# Fitting an antibody to the helices and loops of a thioesterase

A protein surface that mixes charges with hydrophobic patches poses an awkward chemical problem. A binder has to cover the greasy parts closely while leaving each charged group either a partner or access to water. The site considered here, on a putative thioesterase domain-containing protein from Piscirickettsiaceae, has that mix: helices bearing glutamate, histidine, leucine and lysine lie beside loops rich in aspartate, serine and threonine.

Target sequence: MTDSTHTPKALKSLETLLHQDIPLTQSMGLQVMEATADSLRLRAPLQNNINHKSTAFGGSLYATAVLTGWGLIHLALTEHDLHGHIVIQESHTRFLKPVKADIETRCRFESEPQLATFLKTYHRKGRARIQLTTEIYNEAQELATVFEGQYVVHR

Starting antibody Fv, heavy and light variable domains: VH: EVQLVQSGAEVKKPGSSVKVSCKASGGWFTVRIISWVRQAPGQGLEWMGGILPLLDIANYAQKFQGRVTITADESTSTAYMELSSLRSEDTAVYYCARHRPRDPNLDSWGQGTLVTVSS VL: NFMLTQPHSVSESPGKTVTISCTRSSGSIGSNNVYWYQQRPGSAPTTVIYRNTQRPSGVPDRFSGSIDSSSNSASLTISGLKTEDEADYYCQSYDSSLKNIVFGGGTKLTVL

A model of the two together, with the target as the first chain:
């Protein structure tokens, strides 16, 4: 179906929530770019997130990546009238190549069974875990950062 | 691409029940709602209810509460609508349609199932 | 809990513009998105407008949707009418508290 993208209003609502609940994201200039039922893209301007070598700061790459998975989970919970606290439990980040442009992240659910199992477990038990991978491509469209996070949602 | 294929037409007597199936393909069955909408000859569209297979939660329009049962089988990606105590005014085309829980654009419809209730 | 009221029929000549109204009986029309469906005889409905104003791929730009808060209504406007536009048109909204889909009564468009 061609209409799986969230509305501009829904994207702005998530962006506002992030800025309100996680004030650092305001300083980062974090933006919600696009969301579908199974994916999310975020952006952070390079100028707010630059390091001493004029490339993207590794801490900002991590922060944007972890929040992409967070946001994706938030949208899935909201769509199904579920509410909970989303936290990162464990993560692993590989910085493969420098990023010399705005930070743009991509995160998606691996499959319907992954999403369904996560949502069913949370609904039944009030606590569930999900592993998500967020990728960042550089200005040459090469994979530059890989973030793997285990998220926990609880009541 | 989502496709919804319904069971074939049925002729029923008053007082009986009918069960119409709606098989979905194209994925995402568990996390989408299948709604049932009927249309009597020459009449408008009438929402009967829908089910979210994920939580096994069905919602029904008040008019049909007590007579309609909507179920889903995740293993076959099939939703069912059963309407009991049939009357002649239940003669209609019954459609299934898929949509998201909070964005109910019915963007995929089954072909429709004609149910004729006559004595 | 609310109803959507449409005119029973409208007619207009090819090349002209028609507007089909959809008035919400209680609560604000802006509380939930409005969707519009076209249905030709013997066929399932197809979406022509979603989320108040958006056109799916393949729907001509002469179809447009709008919301009017002052009259508590939504409208489907079809400009440059063609004979192929002759169909039944339904508005639809959602009652989020009851989780119910609500259809308007439908409008038969005749192109003469």
């Amino acid at each position: 179906m061609t209409d799986s993208t969230h509305t501009p209003k829904a994207l702005k609502s998530l962006e506002t929530l992030l800025h309100q609940d996680i004030p650092l994201t305001q300083s980062m200039g974090l933006q919600v770019m696009e969301a579908t039922a199974d994916s999310l893209r975020l952006r952070a301007p390079l100028q707010n997130n630059i390091n001493h070598k004029s490339t993207a700061f590794g801490g900002s790459l991590y922060a944007t990546a972890v929040l992409t998975g967070w946001g994706l989970i938030h949208l899935a919970l909201t769509e199904h009238d579920l509410h909970g606290h989303i936290v990162i439990q464990e993560s692993h980040t590989r910085f493969l190549k420098p990023v010399k442009a705005d930070i743009e992240t991509r995160c998606r659910f691996e499959s319907e069974p992954q999403l369904a199992t996560f949502l069913k477990t949370y609904h039944r038990k009030g606590r569930a875990r999900i592993q998500l991978t967020t990728e960042i491509y550089n200005e040459a469209q090469e994979l530059a950062t890989v973030f793997e996070g285990q998220y926990v949602v609880h009541r | 691409e989502v496709q919804l294929v319904q069971s074939g037409a049925e002729v029923k007597k008053p007082g009986s029940s009918v069960k119409v199936s709606c098989k979905a393909s194209g994925g995402w069955f568990t996390v989408r709602i299948i709604s049932w909408v009927r249309q009597a000859p020459g009449q408008g569209l009438e929402w009967m209810g829908g089910i979210l297979p994920l939580l096994d939660i069905a919602n029904y329009a008040q008019k049909f509460q007590g007579r309609v049962t909507i179920t889903a089988d995740e293993s076959t990606s099939t939703a069912y609508m059963e309407l009991s105590s049939l009357r002649s005014e239940d003669t209609a085309v019954y459609y299934c349609a898929r949509h998201r829980p909070r964005d109910p654009n019915l963007d995929s419809w089954g072909q429709g199932t004609l149910v004729t209730v006559s004595s | 809990n609310f109803m959507l009221t449409q005119p029973h029929s409208v007619s207009e000549s090819p090349g002209k513009t028609v507007t089909i109204s959809c008035t919400r009986s209680s609560g604000s029309i802006g509380s939930n998105n409005v969707y519009w469906y076209q249905q030709r005889p013997g066929s399932a409905p197809t979406t022509v407008i979603y989320r108040n104003t958006q056109r799916p791929s393949g729907v001509p730009d002469r179809f447009s949707g709008s919301i009017d808060s002052s009259s508590n209504s939504a409208s489907l406007t079809i400009s440059g009418l063609k004979t192929e536009d002759e169909a039944d048109y339904y508005c639809q909204s959602y009652d989020s508290s009851l989780k119910n889909i609500v259809f308007g009564g439908g409008t038969k468009l005749t192109v003469l």

Residues are numbered sequentially along each chain, and those labelled heavy or light belong to the antibody. However plausible they look, all the structures and binding effects described here were computed, and none was measured.

In the starting model, heavy CDR-H1 gathered around target E112, CDR-H2 lay against target H80 and the helix running from A116 to H123, and CDR-H3 met target E79. Each variant was compared with its parent, the best design up to that point.

## CDR-H3 at the acidic patch

The heavy R102Y mutation in CDR-H3 sharply decreased the antibody's predicted affinity. The arginine had formed a salt bridge with target D81, hydrogen-bonded to the backbone of T78 and rested against E79. The tyrosine variant could not be placed reliably on the target, so there were no new contacts to explain the drop.

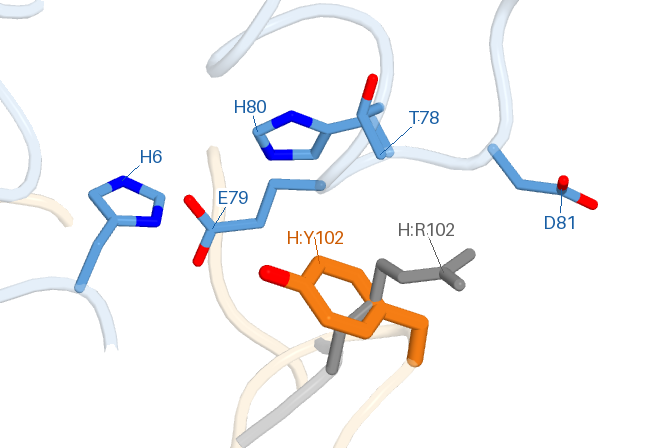
Heavy R102Y beside target H6 and T78 to D81, with the old side chain in gray, the new one in orange and target residues in blue. These views use one predicted model apiece and draw its polar contacts as dashes; the text counts only contacts that most of the models share.

The heavy R102Q variant gained modelled binding strength over the parent. Glutamine gave up the links to target D81 and T78, but stayed against E79 and hydrogen-bonded to its backbone, while heavy V2 picked up a contact with target M1. A positive charge was apparently dispensable here, perhaps because light K99 also paired with target D81. This variant became the parent.

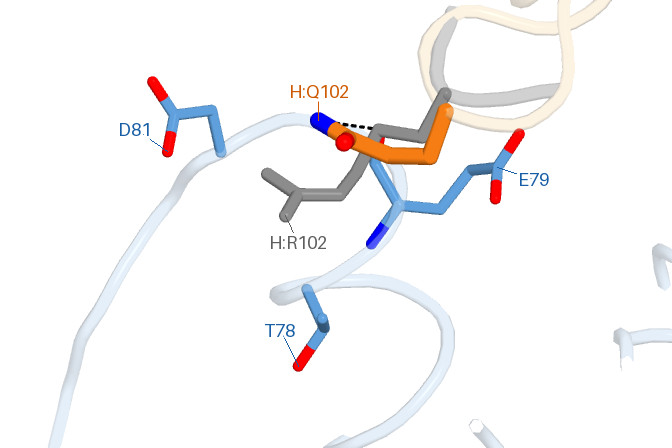
Heavy R102Q with target T78, E79 and D81.

## CDR-H2 against the helices

The predicted affinity of heavy L54V, in CDR-H2, came out far ahead of the parent's. Leucine had touched target H80, A116, L119 and K120, and valine kept all but H80. Next door, heavy L55 reached target L82, while heavy T30 shifted its packing from target A116 to E112 and the heavy V2 contact disappeared. The shorter hydrophobic side chain may have let the loops settle more comfortably against the helices. The mutation was carried forward with heavy R102Q.

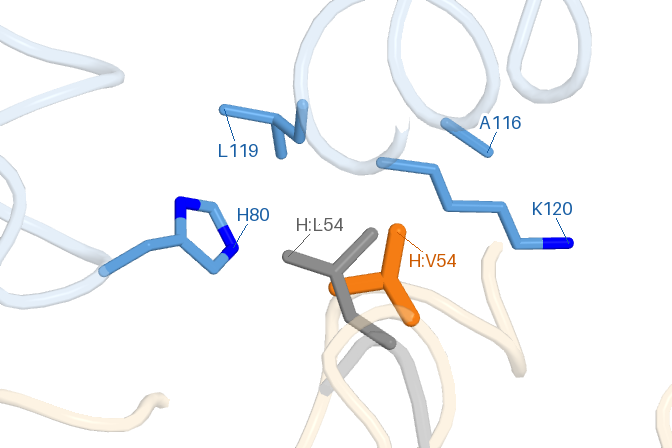
Heavy L54V with target H80, A116, L119 and K120.

## CDR-H3 and the target's N-terminal loop

With heavy D103R in CDR-H3, the computed hold on the target became much looser. On paper the swap looked attractive: aspartate had sat near the like charge of target D3, whereas arginine made a salt bridge with it and hydrogen-bonded to H6 and the T5 backbone. However, heavy R100 lost its own bond to that backbone. The two arginines may have competed for the same stretch of target, though the contacts do not readily account for so large a loss.

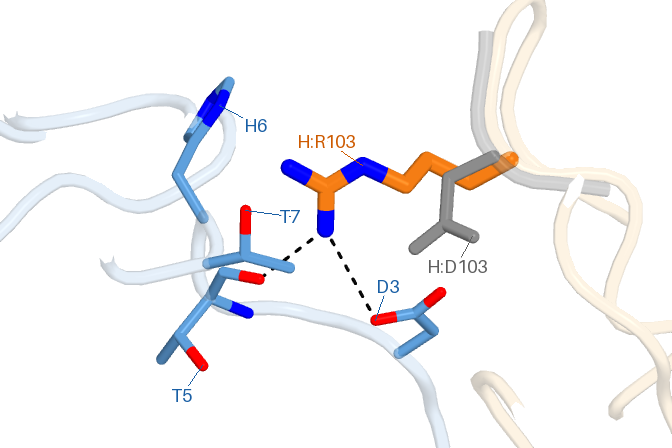
Heavy D103R with target D3, T5, H6 and T7.

In the same loop, heavy R100N left predicted affinity essentially unaltered. Arginine had hydrogen-bonded to target H6 and the backbone from D3 to T5, and formed a salt bridge with E79. Asparagine only grazed target S4 and E79. Heavy D107 also ceased to sit near target D3, so relief of that repulsion, or the lower cost of stripping water from a neutral group, may have offset the lost bonds. The parent kept its arginine.

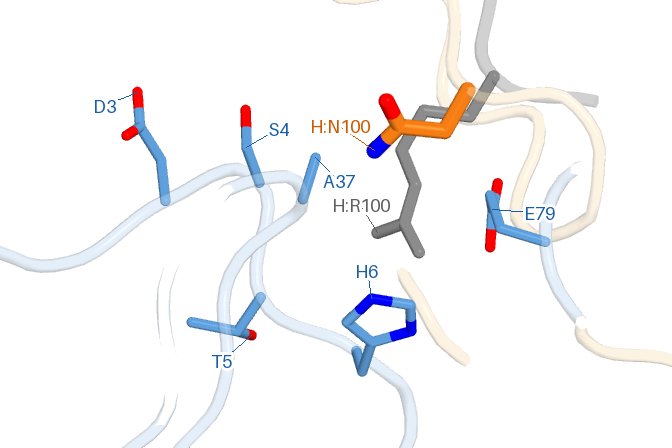
Heavy R100N with target D3 to H6, A37 and E79.

The heavy D107H variant, also in CDR-H3, roughly kept the parent's modelled strength and was not adopted. Histidine lay against target D3 as aspartate had, without the like charge, and heavy R100 added packing with target H6. The repulsion probably cost little to begin with, as often happens where water can screen charges.

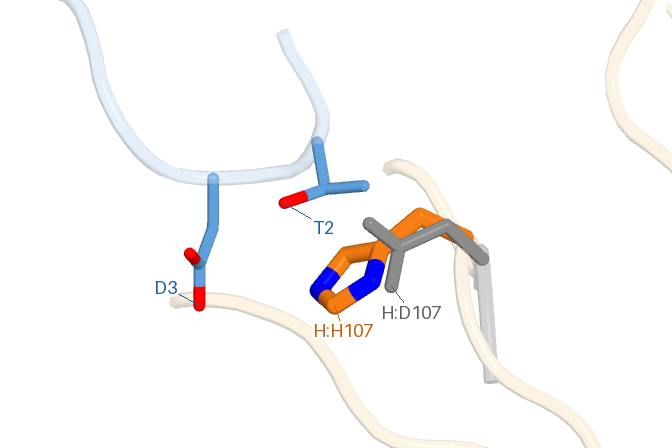
Heavy D107H with target T2 and D3.

Set against the parent, heavy R100G came out far behind in predicted affinity. Glycine replaced the arginine's polar network with no lasting contact. Its neighbours shifted too: heavy P101 lost its packing with target E79 and heavy Q102 its bond to the E79 backbone, and they touched target S4 and H6, respectively. Since asparagine had been tolerated, the missing arginine contacts seem an insufficient explanation. More likely, flexible glycine let the loop lose its shape.

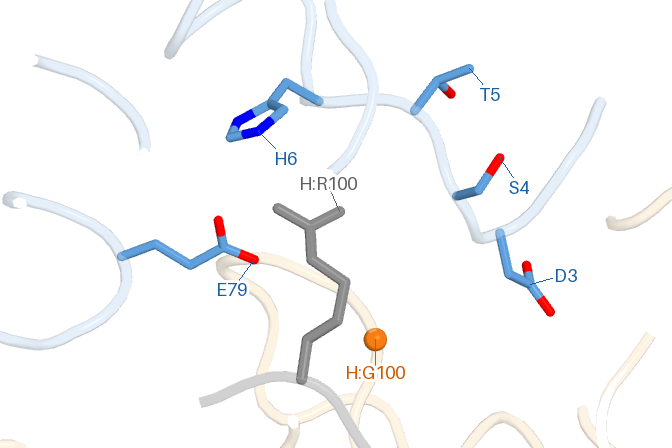
Heavy R100G with target D3 to H6 and E79.

## CDR-H1, CDR-H2 and CDR-L1

Heavy F29G, in CDR-H1, loosened the predicted hold. Phenylalanine had bonded to target E112 through its backbone, which glycine could do in principle, yet glycine only brushed that residue. Heavy W28 also lost its backbone bond to target E112 and its contacts with D38 and S111, and new packing by heavy T30 and V31 did not compensate. The phenyl ring probably supported the loop from within.

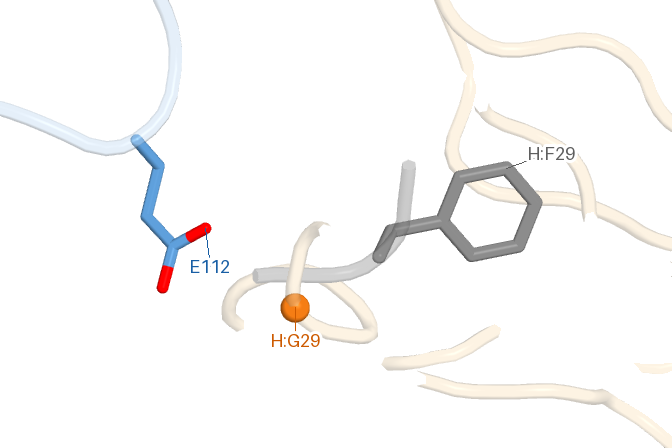
Heavy F29G with target E112.

In CDR-H2, heavy L55F made no real difference to computed affinity. Phenylalanine retained leucine's contacts with target L82, L119 and H123 and added H80, but heavy V54 lost touch with target L119. The larger ring seems to have redistributed the packing without improving it, and leucine stayed.

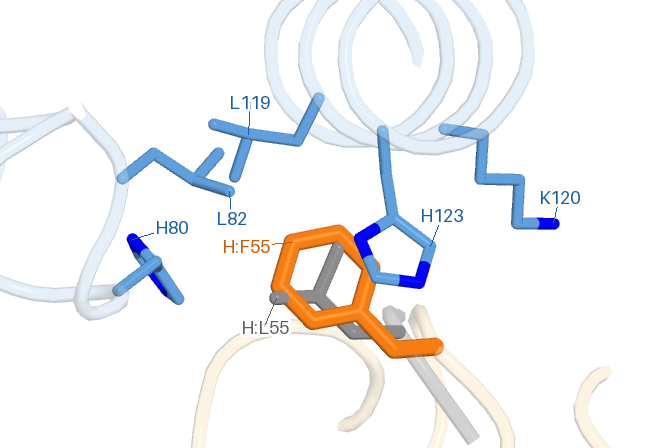
Heavy L55F with target H80, L82, L119 and H123.

The light S31D variant, in CDR-L1, was predicted to bind about as strongly as the parent. Neither serine nor aspartate made lasting contact with the target, so the added charge presumably faced water. It was not carried forward.

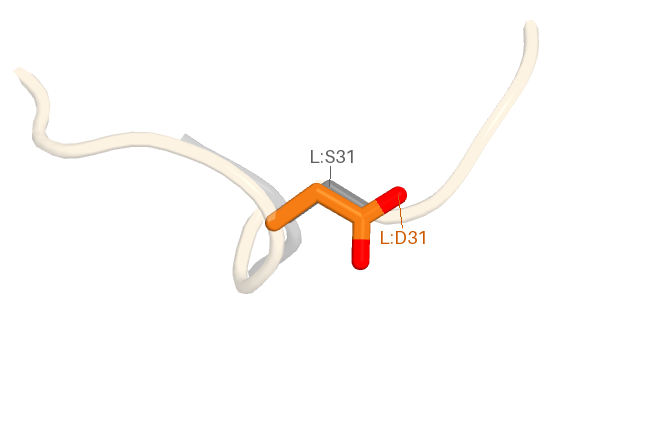
Light S31D, with no target residue near enough to be drawn.

Back in CDR-H2, the modelled affinity of heavy L55I fell behind the parent's. Where leucine had reached target L82, L119 and H123, isoleucine met only H123. Isoleucine branches right next to the backbone, whereas leucine and the tolerated phenylalanine branch one carbon further out. Shape therefore seems to have mattered here, beyond hydrophobicity alone.

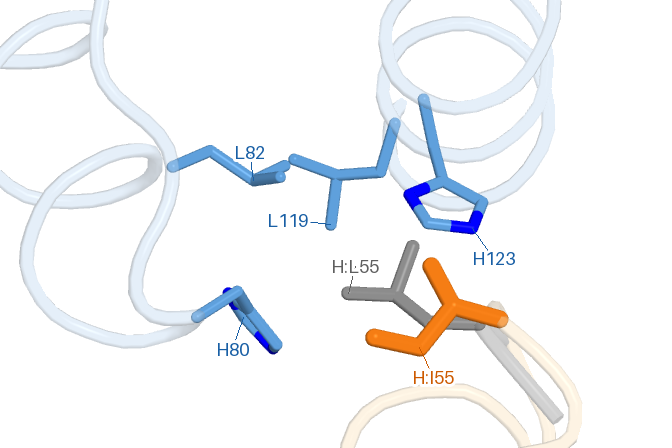
Heavy L55I with target H80, L82, L119 and H123.

The neighbouring mutation heavy V54W gave a looser computed grip. Tryptophan kept valine's contacts with target L119 and K120, lost A116, and reached H123 and H80, hydrogen-bonding to the latter. Meanwhile heavy V31 lost its backbone bond to target H80, heavy L55 left target L82, and heavy R100 lost its bond to the target D3 backbone. The bulky ring probably displaced its neighbours, which fits the earlier preference for valine over leucine.

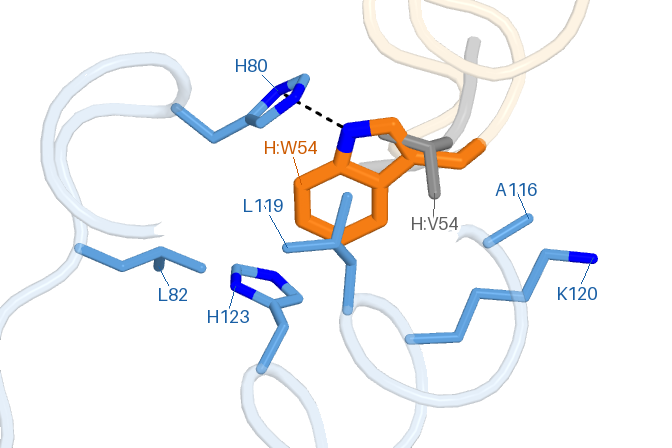
Heavy V54W with target H80, L82, A116, L119, K120 and H123.

## The rim of the interface

Heavy I57L, further along CDR-H2, did not appreciably alter expected affinity. Isoleucine had only skimmed target H123, and leucine made no persistent contact. There was apparently little to lose at this position, and the parent stood.

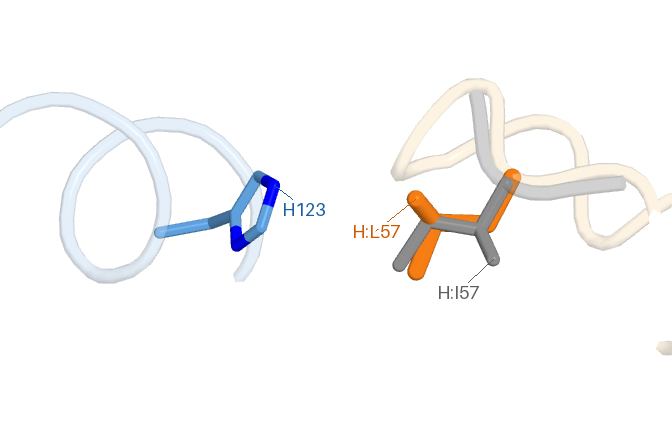
Heavy I57L with target H123.

The heavy N105K variant, in CDR-H3, about matched the parent in modelled strength. Lysine might have paired with target D3, but like asparagine it made only glancing contact. Both heavy D107 and the backbone-directed bond from heavy R100 disengaged from target D3. An opposite charge in the vicinity did not amount to a salt bridge, and the mutation was left behind.

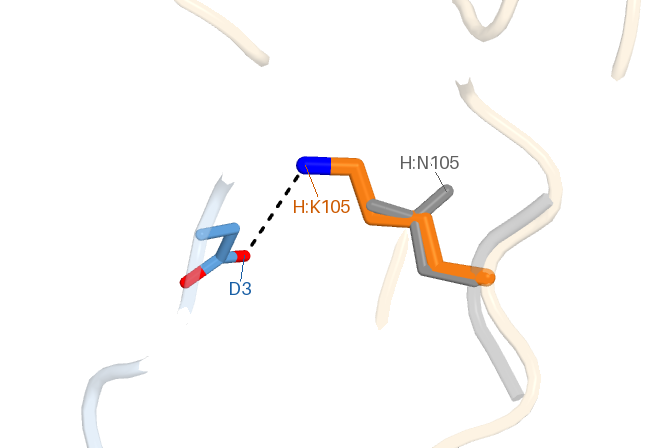
Heavy N105K with target D3.

Light Y50W, a framework mutation, came out about even with the parent in predicted affinity. Tyrosine had scarcely reached target M1, while tryptophan lay against D3 and S4. Heavy R100 lost its bond to the target D3 backbone, so one interaction may simply have been traded for another. Tyrosine was retained.

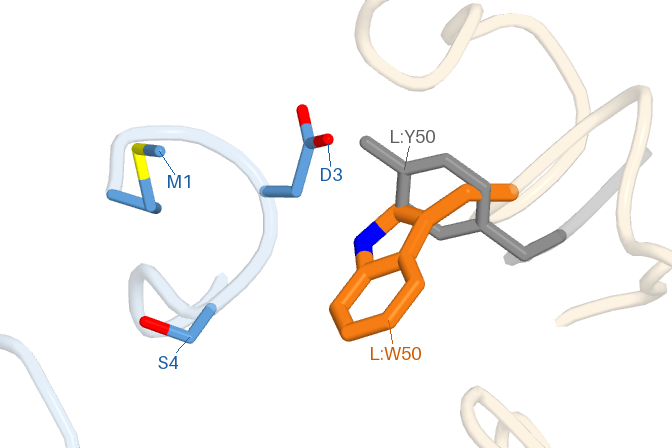
Light Y50W with target M1, D3 and S4.

With heavy R32Y in CDR-H1, the predicted hold became tighter. Both arginine and tyrosine only grazed target A37, so direct contact did not explain the gain. Nearby, heavy V31 gained a backbone bond to target E112 and packing with A116, while heavy W28 and T30 each gave up a hydrogen bond to target E112. Heavy R100 also settled against target H6. Tyrosine may have worked indirectly by reseating CDR-H1, and it was kept.

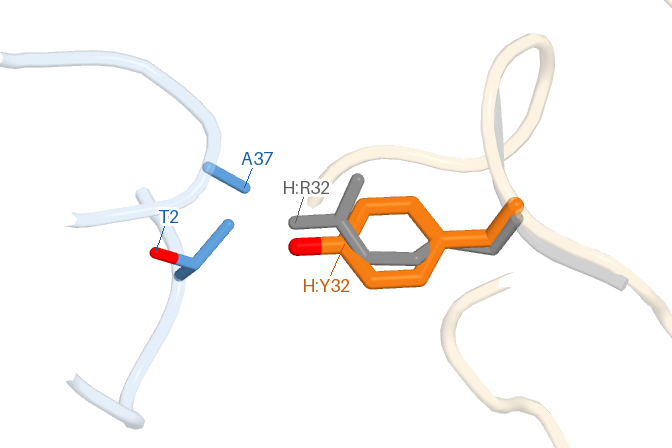
Heavy R32Y with target T2 and A37.

## The whole interface

The best design of the series combined heavy R32Y, L54V and R102Q. It was predicted to bind far better than the start, and its interface was modelled with confidence.

Final sequence: VH: EVQLVQSGAEVKKPGSSVKVSCKASGGWFTVYIISWVRQAPGQGLEWMGGILPVLDIANYAQKFQGRVTITADESTSTAYMELSSLRSEDTAVYYCARHRPQDPNLDSWGQGTLVTVSS VL: NFMLTQPHSVSESPGKTVTISCTRSSGSIGSNNVYWYQQRPGSAPTTVIYRNTQRPSGVPDRFSGSIDSSSNSASLTISGLKTEDEADYYCQSYDSSLKNIVFGGGTKLTVL

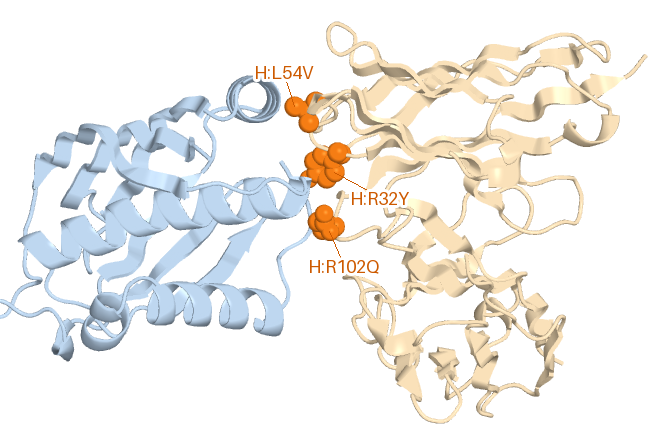
The final complex, with the target in pale blue, the antibody in pale orange and the side chains that differ from the start as orange spheres.

The predictions favor a binder that meets the target's helices with well-fitted hydrophobic side chains. The clearest preference was for compact valine at heavy 54, against target A116, L119 and K120. Heavy 55, by target H123, accepted leucine or phenylalanine. In CDR-H1, heavy W28 and V31 supplied packing while the backbone of heavy 29 to 31 bonded to target E112, with aromatic residues favored at heavy 29 and 32.

Around target E79, the models favor neutral, polar glutamine at heavy 102 and either arginine or asparagine at heavy 100. Salt bridges from heavy E74 to target K120 and from light K99 to target D81 were present in both the starting and final models, as was the bond from light R51 to the target T5 backbone, but their importance went untested.

The predictions argue against glycine at heavy 29 or 100, tryptophan at heavy 54, isoleucine at heavy 55, tyrosine at heavy 102 and arginine at heavy 103. They gave no reward for extra charge matching or packing around target D3. On this surface, they favor side chains that fit their own spot while leaving the neighbouring loops well seated.